# Mutations in a minibinder against a chalcone isomerase domain-containing protein

Our target was the chalcone isomerase domain-containing protein from Halieaceae bacterium.

Target sequence: MKVIARSYLAAAFMLTALGLGAALPAQSAERTTLSVAEPSVTQPDALALQAWPTVGQARLKILFWNVYDSVLSTPSGTWDDAGPYQLALTYLRDIPAQQLVDETEKAWRDQGRSHPDENQWLQSLLSLWPDVTEGDTLVLVVDAAGNNAFWLNNSALGSIDHLDFAAFFGGIWLDEDSPRPALRAKLVGQ

Starting binder sequence: DEDEEDEAEEAIAMEIIIQYLMRVYGLSRDAARTLLSHMSDQSLMQLYERAFEFLPPNIAAALEAINNSDDDDEEDMEELMRLLEAQ

Predicted structure:
């Protein structure tokens, strides 16, 4: 249908570009003072990793390539088409961040979805996600309001600041039009 | 057993990639095989996903059914290889 989903070819052209990365580790300790009572920006506790019951689990396999084990958990241990939830992906092979982003875009194309902010979200994800290695667990946490946070191996990565994002992204696994319906069925406890 | 299923799936994946390279890039079968023998597993997986998009619909549907099944039937794999070889 749409050839716009040739993102694999575009990603394949992403040569590792510049090896410039002399990151400066030191920050001078500015005596800024006092002042800053950071407003109590409440870290939403609902976006921290939660010890919720499992709804279901499934492995993504592409022919002989095992890609990840996925686990869906919710406060009740059941899925009723709404948050809050956690989706944990434990990777079984190394995957570069660019490939994770390309697969996200492909999944939205396969679902026939578009959003005016999707290109911004893909760029943000590329900045937020590291390359994953075998054994890494990447977790999406979604609260009842639709806010999101990503975690890697118990370390916070950040979030996408848009209330539509979690429905678009989590819907890749959890909506009825998921590109992987057998995977979805296992995840949602069917 | 699982090693035999993996060998069959690998053979299907390699044939799909070989046919893609022959059709899209004009390589001979031997040149395509040589290229694949030097590629990493990650590169092969990425190339397979591109090659999948060029499959005839009947073969793509058969492959999706295998990917979505919990049980890979050896007969289904053999039939899929037969369809590929009839290309």
């Amino acid at each position: 249908m749409k050839v716009i989903a040739r993102s694999y070819l575009a990603a394949a052209f992403m040569l590792t570009a510049l090896g410039l990365g002399a990151a400066l580790p030191a920050q001078s300790a500015e005596r800024t003072t006092l002042s800053v009572a950071e407003p109590s920006v409440t870290q939403p506790d609902a976006l921290a990793l939660q010890a919720w019951p499992t709804v279901g689990q499934a492995r993504l396999k592409i022919l002989f390539w095992n890609v990840y084990d996925s686990v869906l958990s919710t406060p009740s241990g059941t899925w009723d088409d709404a948050g809050p939830y956690q989706l944990a992906l434990t990777y079984l092979r190394d995957i570069p961040a660019q490939q994770l982003v390309d697969e996200t875009e492909k999944a939205w194309r396969d679902q026939g979805r578009s959003h005016p902010d999707e290109n911004q979200w893909l760029q943000s994800l590329l900045s937020l996600w590291p390359d994953v290695t075998e054994g890494d667990t990447l977790v999406l946490v979604v609260d009842a309001a639709g806010n999101n946070a990503f975690w890697l191996n118990n370390s916070a990565l950040g979030s996408i600041d848009h209330l539509d994002f979690a429905a678009f992204f989590g819907g890749i696994w959890l909506d009825e039009d998921s590109p992987r319906p057998a995977l979805r069925a296992k995840l949602v406890g069917q | 057993d699982e090693d035999e299923e993996d060998e069959a799936e690998e053979a299907i994946a390699m044939e799909i990639i070989i046919q893609y390279l022959m059709r899209v890039y004009g390589l001979s079968r031997d040149a395509a095989r040589t290229l694949l023998s030097h590629m990493s597993d990650q590169s092969l997986m990425q190339l397979y996903e591109r090659a999948f998009e060029f499959l005839p619909p009947n073969i793509a549907a058969a492959l999706e059914a295998i990917n979505n099944s919990d049980d890979d039937d050896e007969e289904d794999m053999e039939e899929l290889m037969r369809l590929l070889e009839a290309q």

Every structure and effect you will meet here came from computation, and none was measured by experiment.

1. We began with D41F, which was predicted to bind more loosely than the running best, at this point the starting design. The mutation replaced a small acid in the binder's third helix with an aromatic ring. Neither design could be placed reliably on the target, so contacts could not explain the loss.

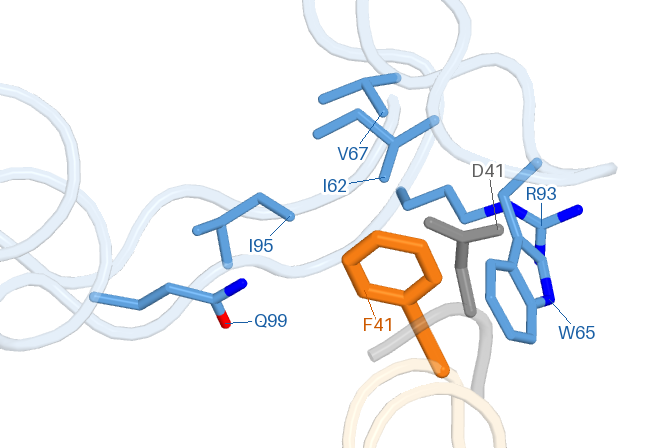
D41F with target Ile62, Trp65 and Arg93, showing the old side chain in gray, the new one in orange and target residues in blue. These views use one predicted model apiece and draw its polar contacts as dashes; a bond that most other predictions lack is treated as absent in the text.

2. Next we assessed Y48L, and its computed binding was weaker than that of the running best. Leucine kept this third-helix position hydrophobic but gave up tyrosine's ring and hydroxyl. Either might have mattered, though we had no dependable pose in which to check.

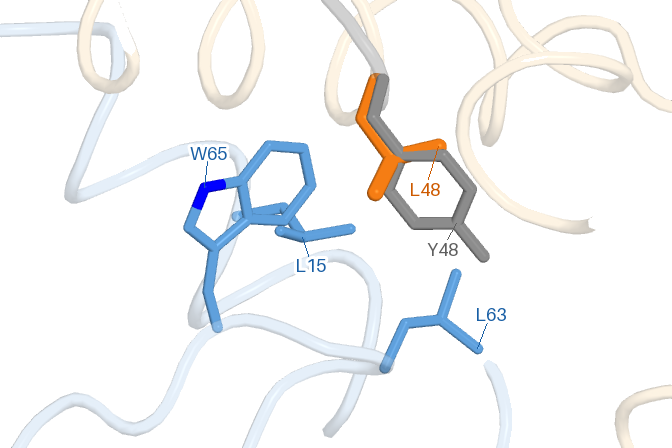
Y48L with target Leu15, Leu63 and Trp65.

3. For A13W, the predicted direction of binding was downward. A methyl group in the binder's first helix became the largest side chain available. Perhaps there was too little room, but with both placements uncertain, that remained a guess.

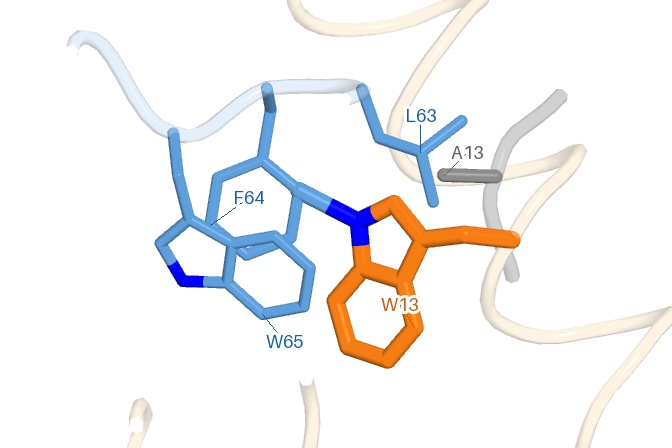
A13W with target Leu63, Phe64 and Trp65.

4. When we put E10D into the binder, modelled affinity fell. This first-helix mutation kept the negative charge and shortened the side chain by one carbon. Reach may therefore have counted, although no partner on the target could be identified.

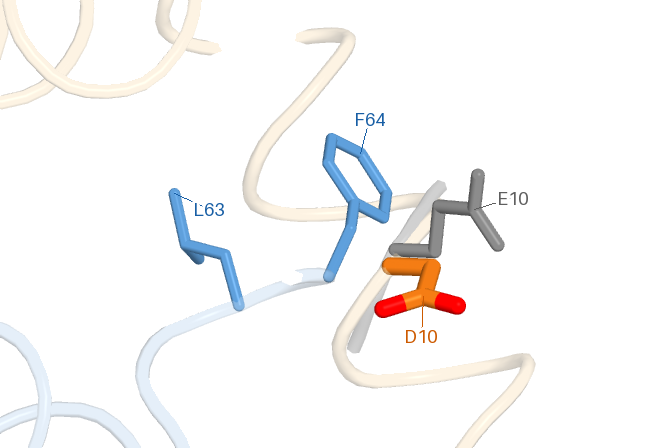
E10D with target Leu63 and Phe64.

5. The D41Y candidate was expected to be a looser binder than the running best. Tyrosine offered a hydroxyl that phenylalanine had lacked, yet a clear binding arrangement still did not emerge. Both rings had fared worse than the binder's Asp41, and we kept the starting design.

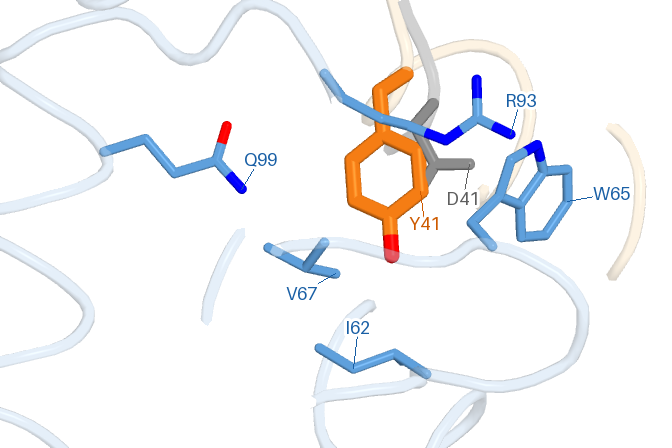
D41Y with target Ile62, Trp65 and Arg93.

6. Then we assessed E49Q, which was predicted to bind more strongly than the running best. Exchanging an acid for a neutral amide in the third helix gave us a well-defined complex. Binder Gln49 rested against target Ile62 and hydrogen-bonded to target Glu103. The original glutamate had plausibly been repelled by that acid and was poorly suited to the hydrophobic isoleucine. This candidate became the running best.

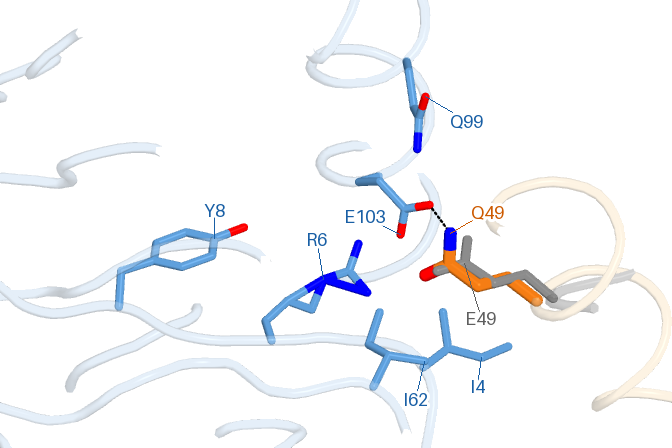
E49Q with target Ile62, Gln99 and Glu103.

7. For D6P, computed binding moved in neither direction. Binder Asp6, early in the first helix, only grazed target Phe64, and proline did the same in a shifted pose. Proline is often tolerated near the start of a helix, which may be why it cost little. We did not carry it forward.

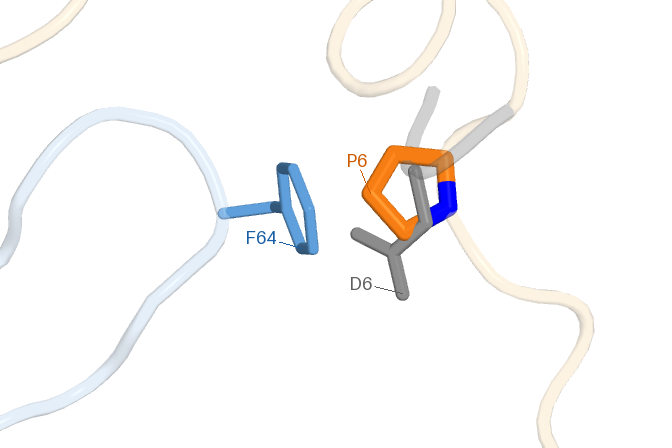
D6P with target Phe64.

8. When we introduced Y48N, predicted affinity fell sharply. Binder Tyr48 had lain against target Ile62, Leu63 and Trp65, whereas the asparagine candidate had no reliable placement. A short polar side chain presumably could not cover that hydrophobic patch as a broad ring did.

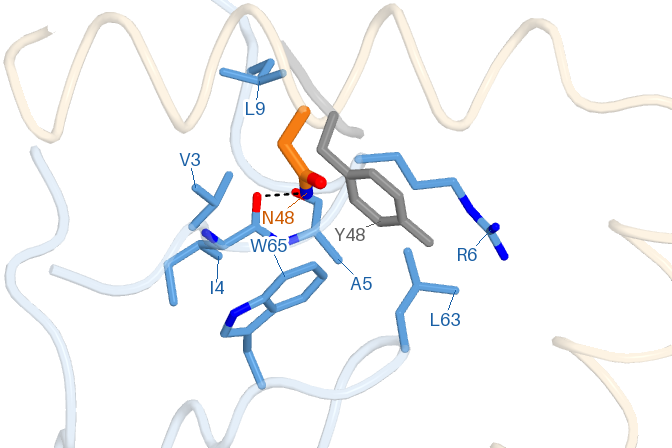
Y48N with target Leu9, Leu63 and Trp65.

9. The L63N candidate was modelled as far looser than the running best. The binder's Leu63, in its fourth helix, had touched the target's own Leu63. With asparagine there, the complex became ill-defined, suggesting that this hydrophobic pairing helped hold the binder in place.

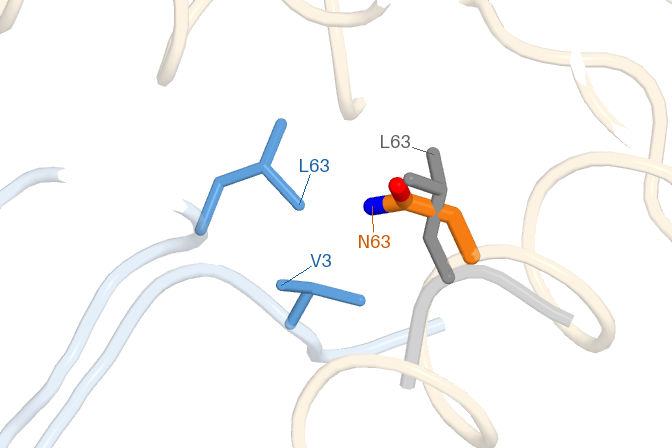
The binder's L63N with target Val3 and Leu63.

10. We assessed M14Y next, and it was predicted to bind about as strongly as the running best. Binder Met14, in the first helix, had leaned on target Trp65, while tyrosine found no lasting partner. The pose shifted and binder Glu9 gained a salt bridge to target Lys61, perhaps offsetting the loss. The methionine stayed.

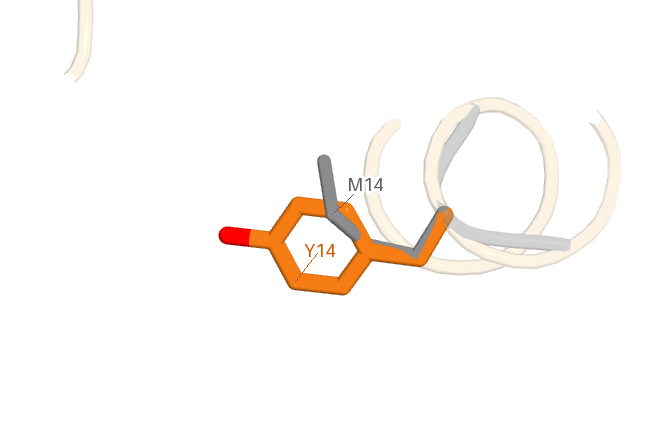
M14Y on the binder, with no target residue near enough to be drawn.

11. For E9D, the computed trend in binding was downward. Binder Glu9, also in the first helix, had contacted target Leu63, and aspartate touched both Leu63 and Phe64 as the binder repositioned. Those contacts did not explain the decline, and touching an extra residue was evidently no guarantee of improvement.

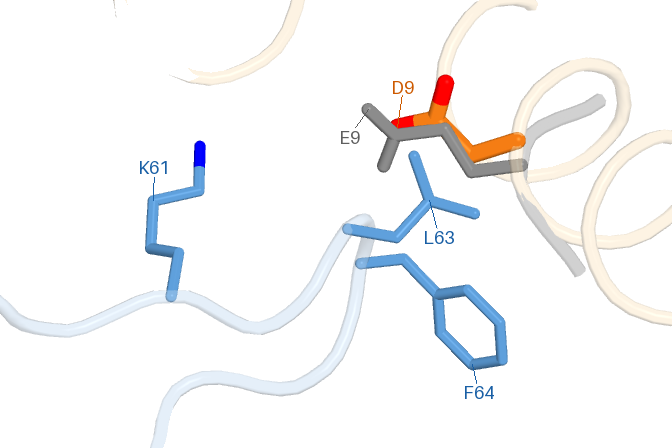
E9D with target Lys61, Leu63 and Phe64.

12. When we put in Q49L, predicted affinity rose greatly. Leucine kept the contact with target Ile62 and gave up the hydrogen bond to target Glu103. The binder also moved: its Asp6 gained a salt bridge to target Lys61 and packing against Phe64, and its Gln42 gained a hydrogen bond to target Arg93. In exchange, binder Gln42 and Gln46 stopped packing against target Pro96 and Gln99, respectively, and binder Glu53 lost its salt bridge to target Lys106. The progression from acid to amide to hydrocarbon suggested that Ile62 preferred a hydrophobic neighbour, though the rearrangement may have contributed too. This became our running best.

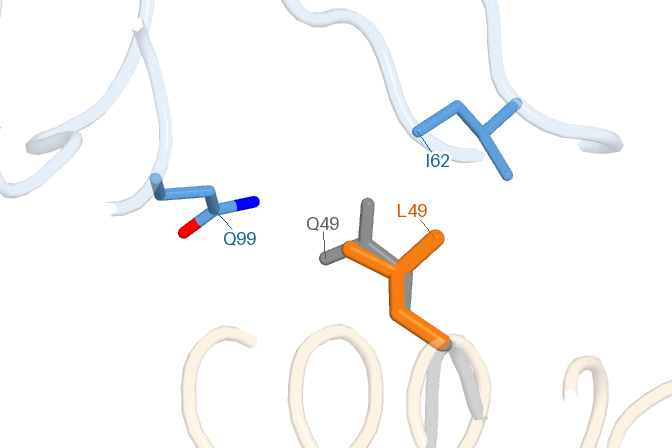
Q49L with target Ile62 and Gln99.

13. The D41I candidate was expected to bind far more loosely than the running best. By now we could see binder Asp41 forming a hydrogen bond to target Trp65 and a salt bridge with target Arg93. Isoleucine could supply neither, and the binder's placement became uncertain. A need for that carboxylate would also fit the earlier phenylalanine and tyrosine results.

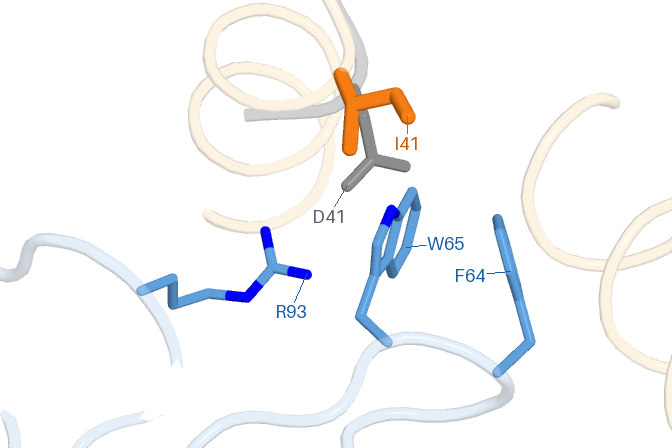
D41I with target Phe64, Trp65 and Arg93.

14. We then assessed Y48I, whose modelled binding was much weaker than that of the running best. Isoleucine still met target Leu63 and Trp65 but no longer reached Ile62. In the altered pose, target Phe64 lost its contact with binder Asp6 and its backbone hydrogen bond with binder Glu9, and binder Met14 left target Trp65. Binder Glu9 and Ala13 gained packing against Phe64, and Glu9 formed a salt bridge to target Lys61, but these did not compensate. Taken with leucine and asparagine, this pointed to a need for tyrosine's size and shape.

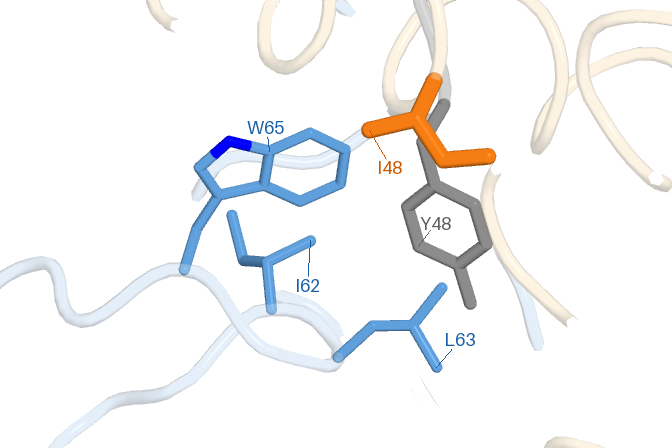
Y48I with target Ile62, Leu63 and Trp65.

15. For Q42K, predicted binding went down. Binder Gln42, in the third helix, had hydrogen-bonded to target Arg93 and the backbone of target Asp94, whereas lysine merely brushed Asp94. Lysine cannot accept a hydrogen bond, and its charge probably sat badly beside arginine. As the pose moved, binder Glu53 regained its salt bridge to target Lys106, but binder Asp6 lost its bridge to target Lys61.

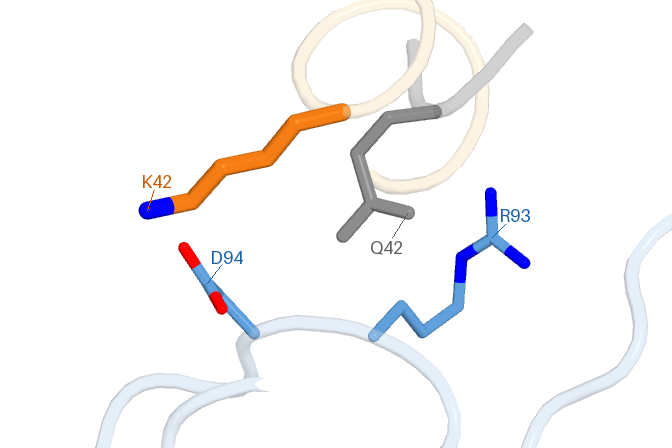
Q42K with target Arg93 and Asp94.

16. When we introduced A13F, computed affinity dropped steeply. Binder Ala13 had nestled against target Trp65, and with phenylalanine no trustworthy pose remained. As with tryptophan earlier, the likely trouble was a large ring in a space suited to a methyl group.

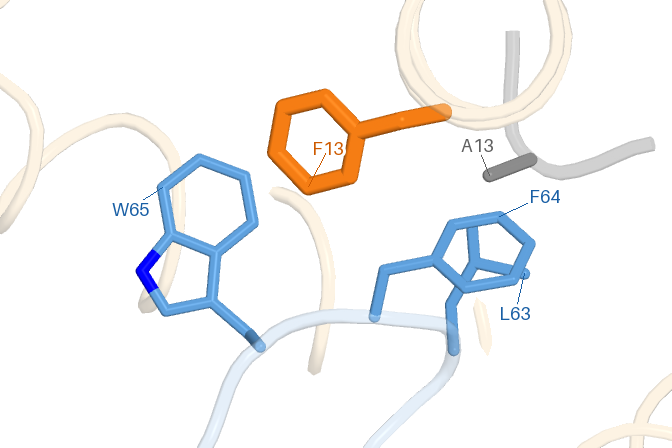
A13F with target Leu63, Phe64 and Trp65.

17. The Y25H candidate was predicted to be on par with the running best. Binder Tyr25, late in the first helix, had rested on target Phe13, while histidine made no consistent contact. The binder shifted, bringing its Glu9 against target Phe64 and its Arg50 against target Ala11, which may have balanced the loss. We kept the tyrosine.

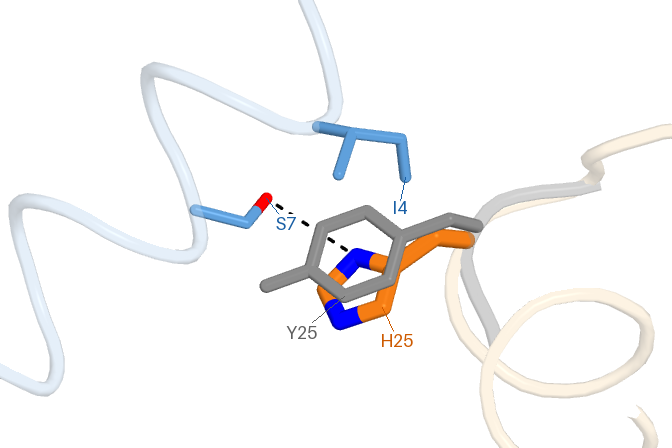
Y25H with target Ile4 and Ser7.

18. We assessed L44Q, and it was predicted to bind more strongly than the running best. Both leucine and glutamine at this third-helix position only skimmed target Trp65, so direct contacts did not account for the gain. The pose shifted, hinting at an indirect effect on how the helix sat. We kept this mutation.

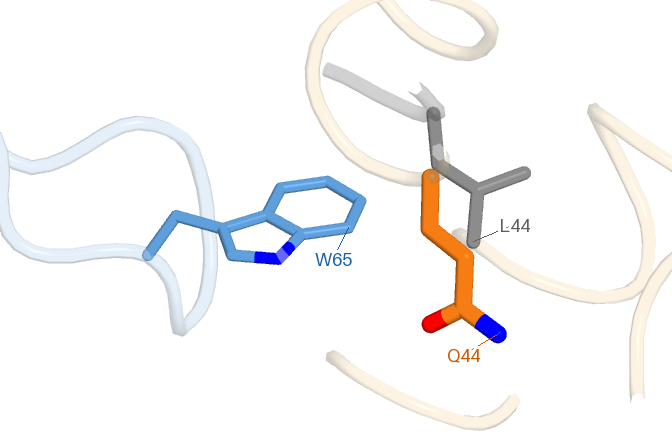
L44Q with target Trp65.

The best design overall thus carried L44Q/E49L, with Leu49 reached by way of glutamine. It was predicted to bind far better than the start, through a well-defined interface.

Final binder sequence: DEDEEDEAEEAIAMEIIIQYLMRVYGLSRDAARTLLSHMSDQSQMQLYLRAFEFLPPNIAAALEAINNSDDDDEEDMEELMRLLEAQ

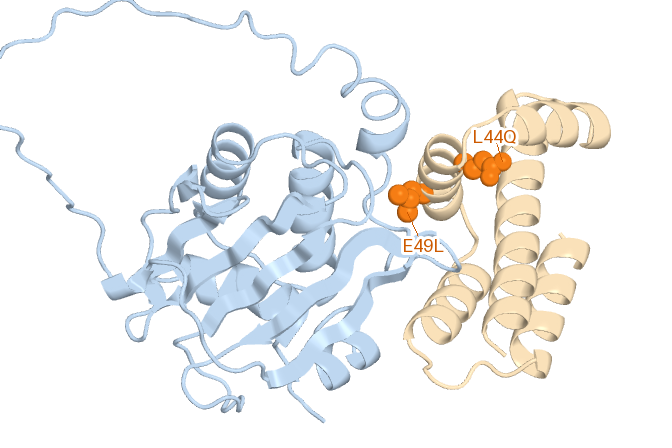
The whole final complex, with the target in pale blue, the binder in pale orange and the L44Q/E49L side chains as orange spheres.

So what did this target want from a binder? The predictions favored hydrophobic cover for the target stretch from Ile62 to Trp65. On the binder, that meant a broad tyrosine ring at position 48, leucine at positions 49 and 63, and a small alanine at position 13. Around this patch they favored matched polar groups, especially binder Asp41 facing target Trp65 and Arg93, and binder Gln42 facing target Arg93 and Asp94. They also preferred glutamine to leucine at binder position 44, for reasons that stayed unclear. In the final model, binder Asp6, Glu53 and Asp70 formed salt bridges with target Lys61, Lys106 and Lys186, respectively, though no candidate isolated the worth of those bridges.

On the binder, the predictions argued against large rings at position 13, hydrophobic or aromatic residues at 41, lysine at 42, smaller side chains at 48, glutamate at 49 and asparagine at 63. They also disfavored shortening the binder's Glu9 or Glu10 to aspartate, even though the charge stayed the same.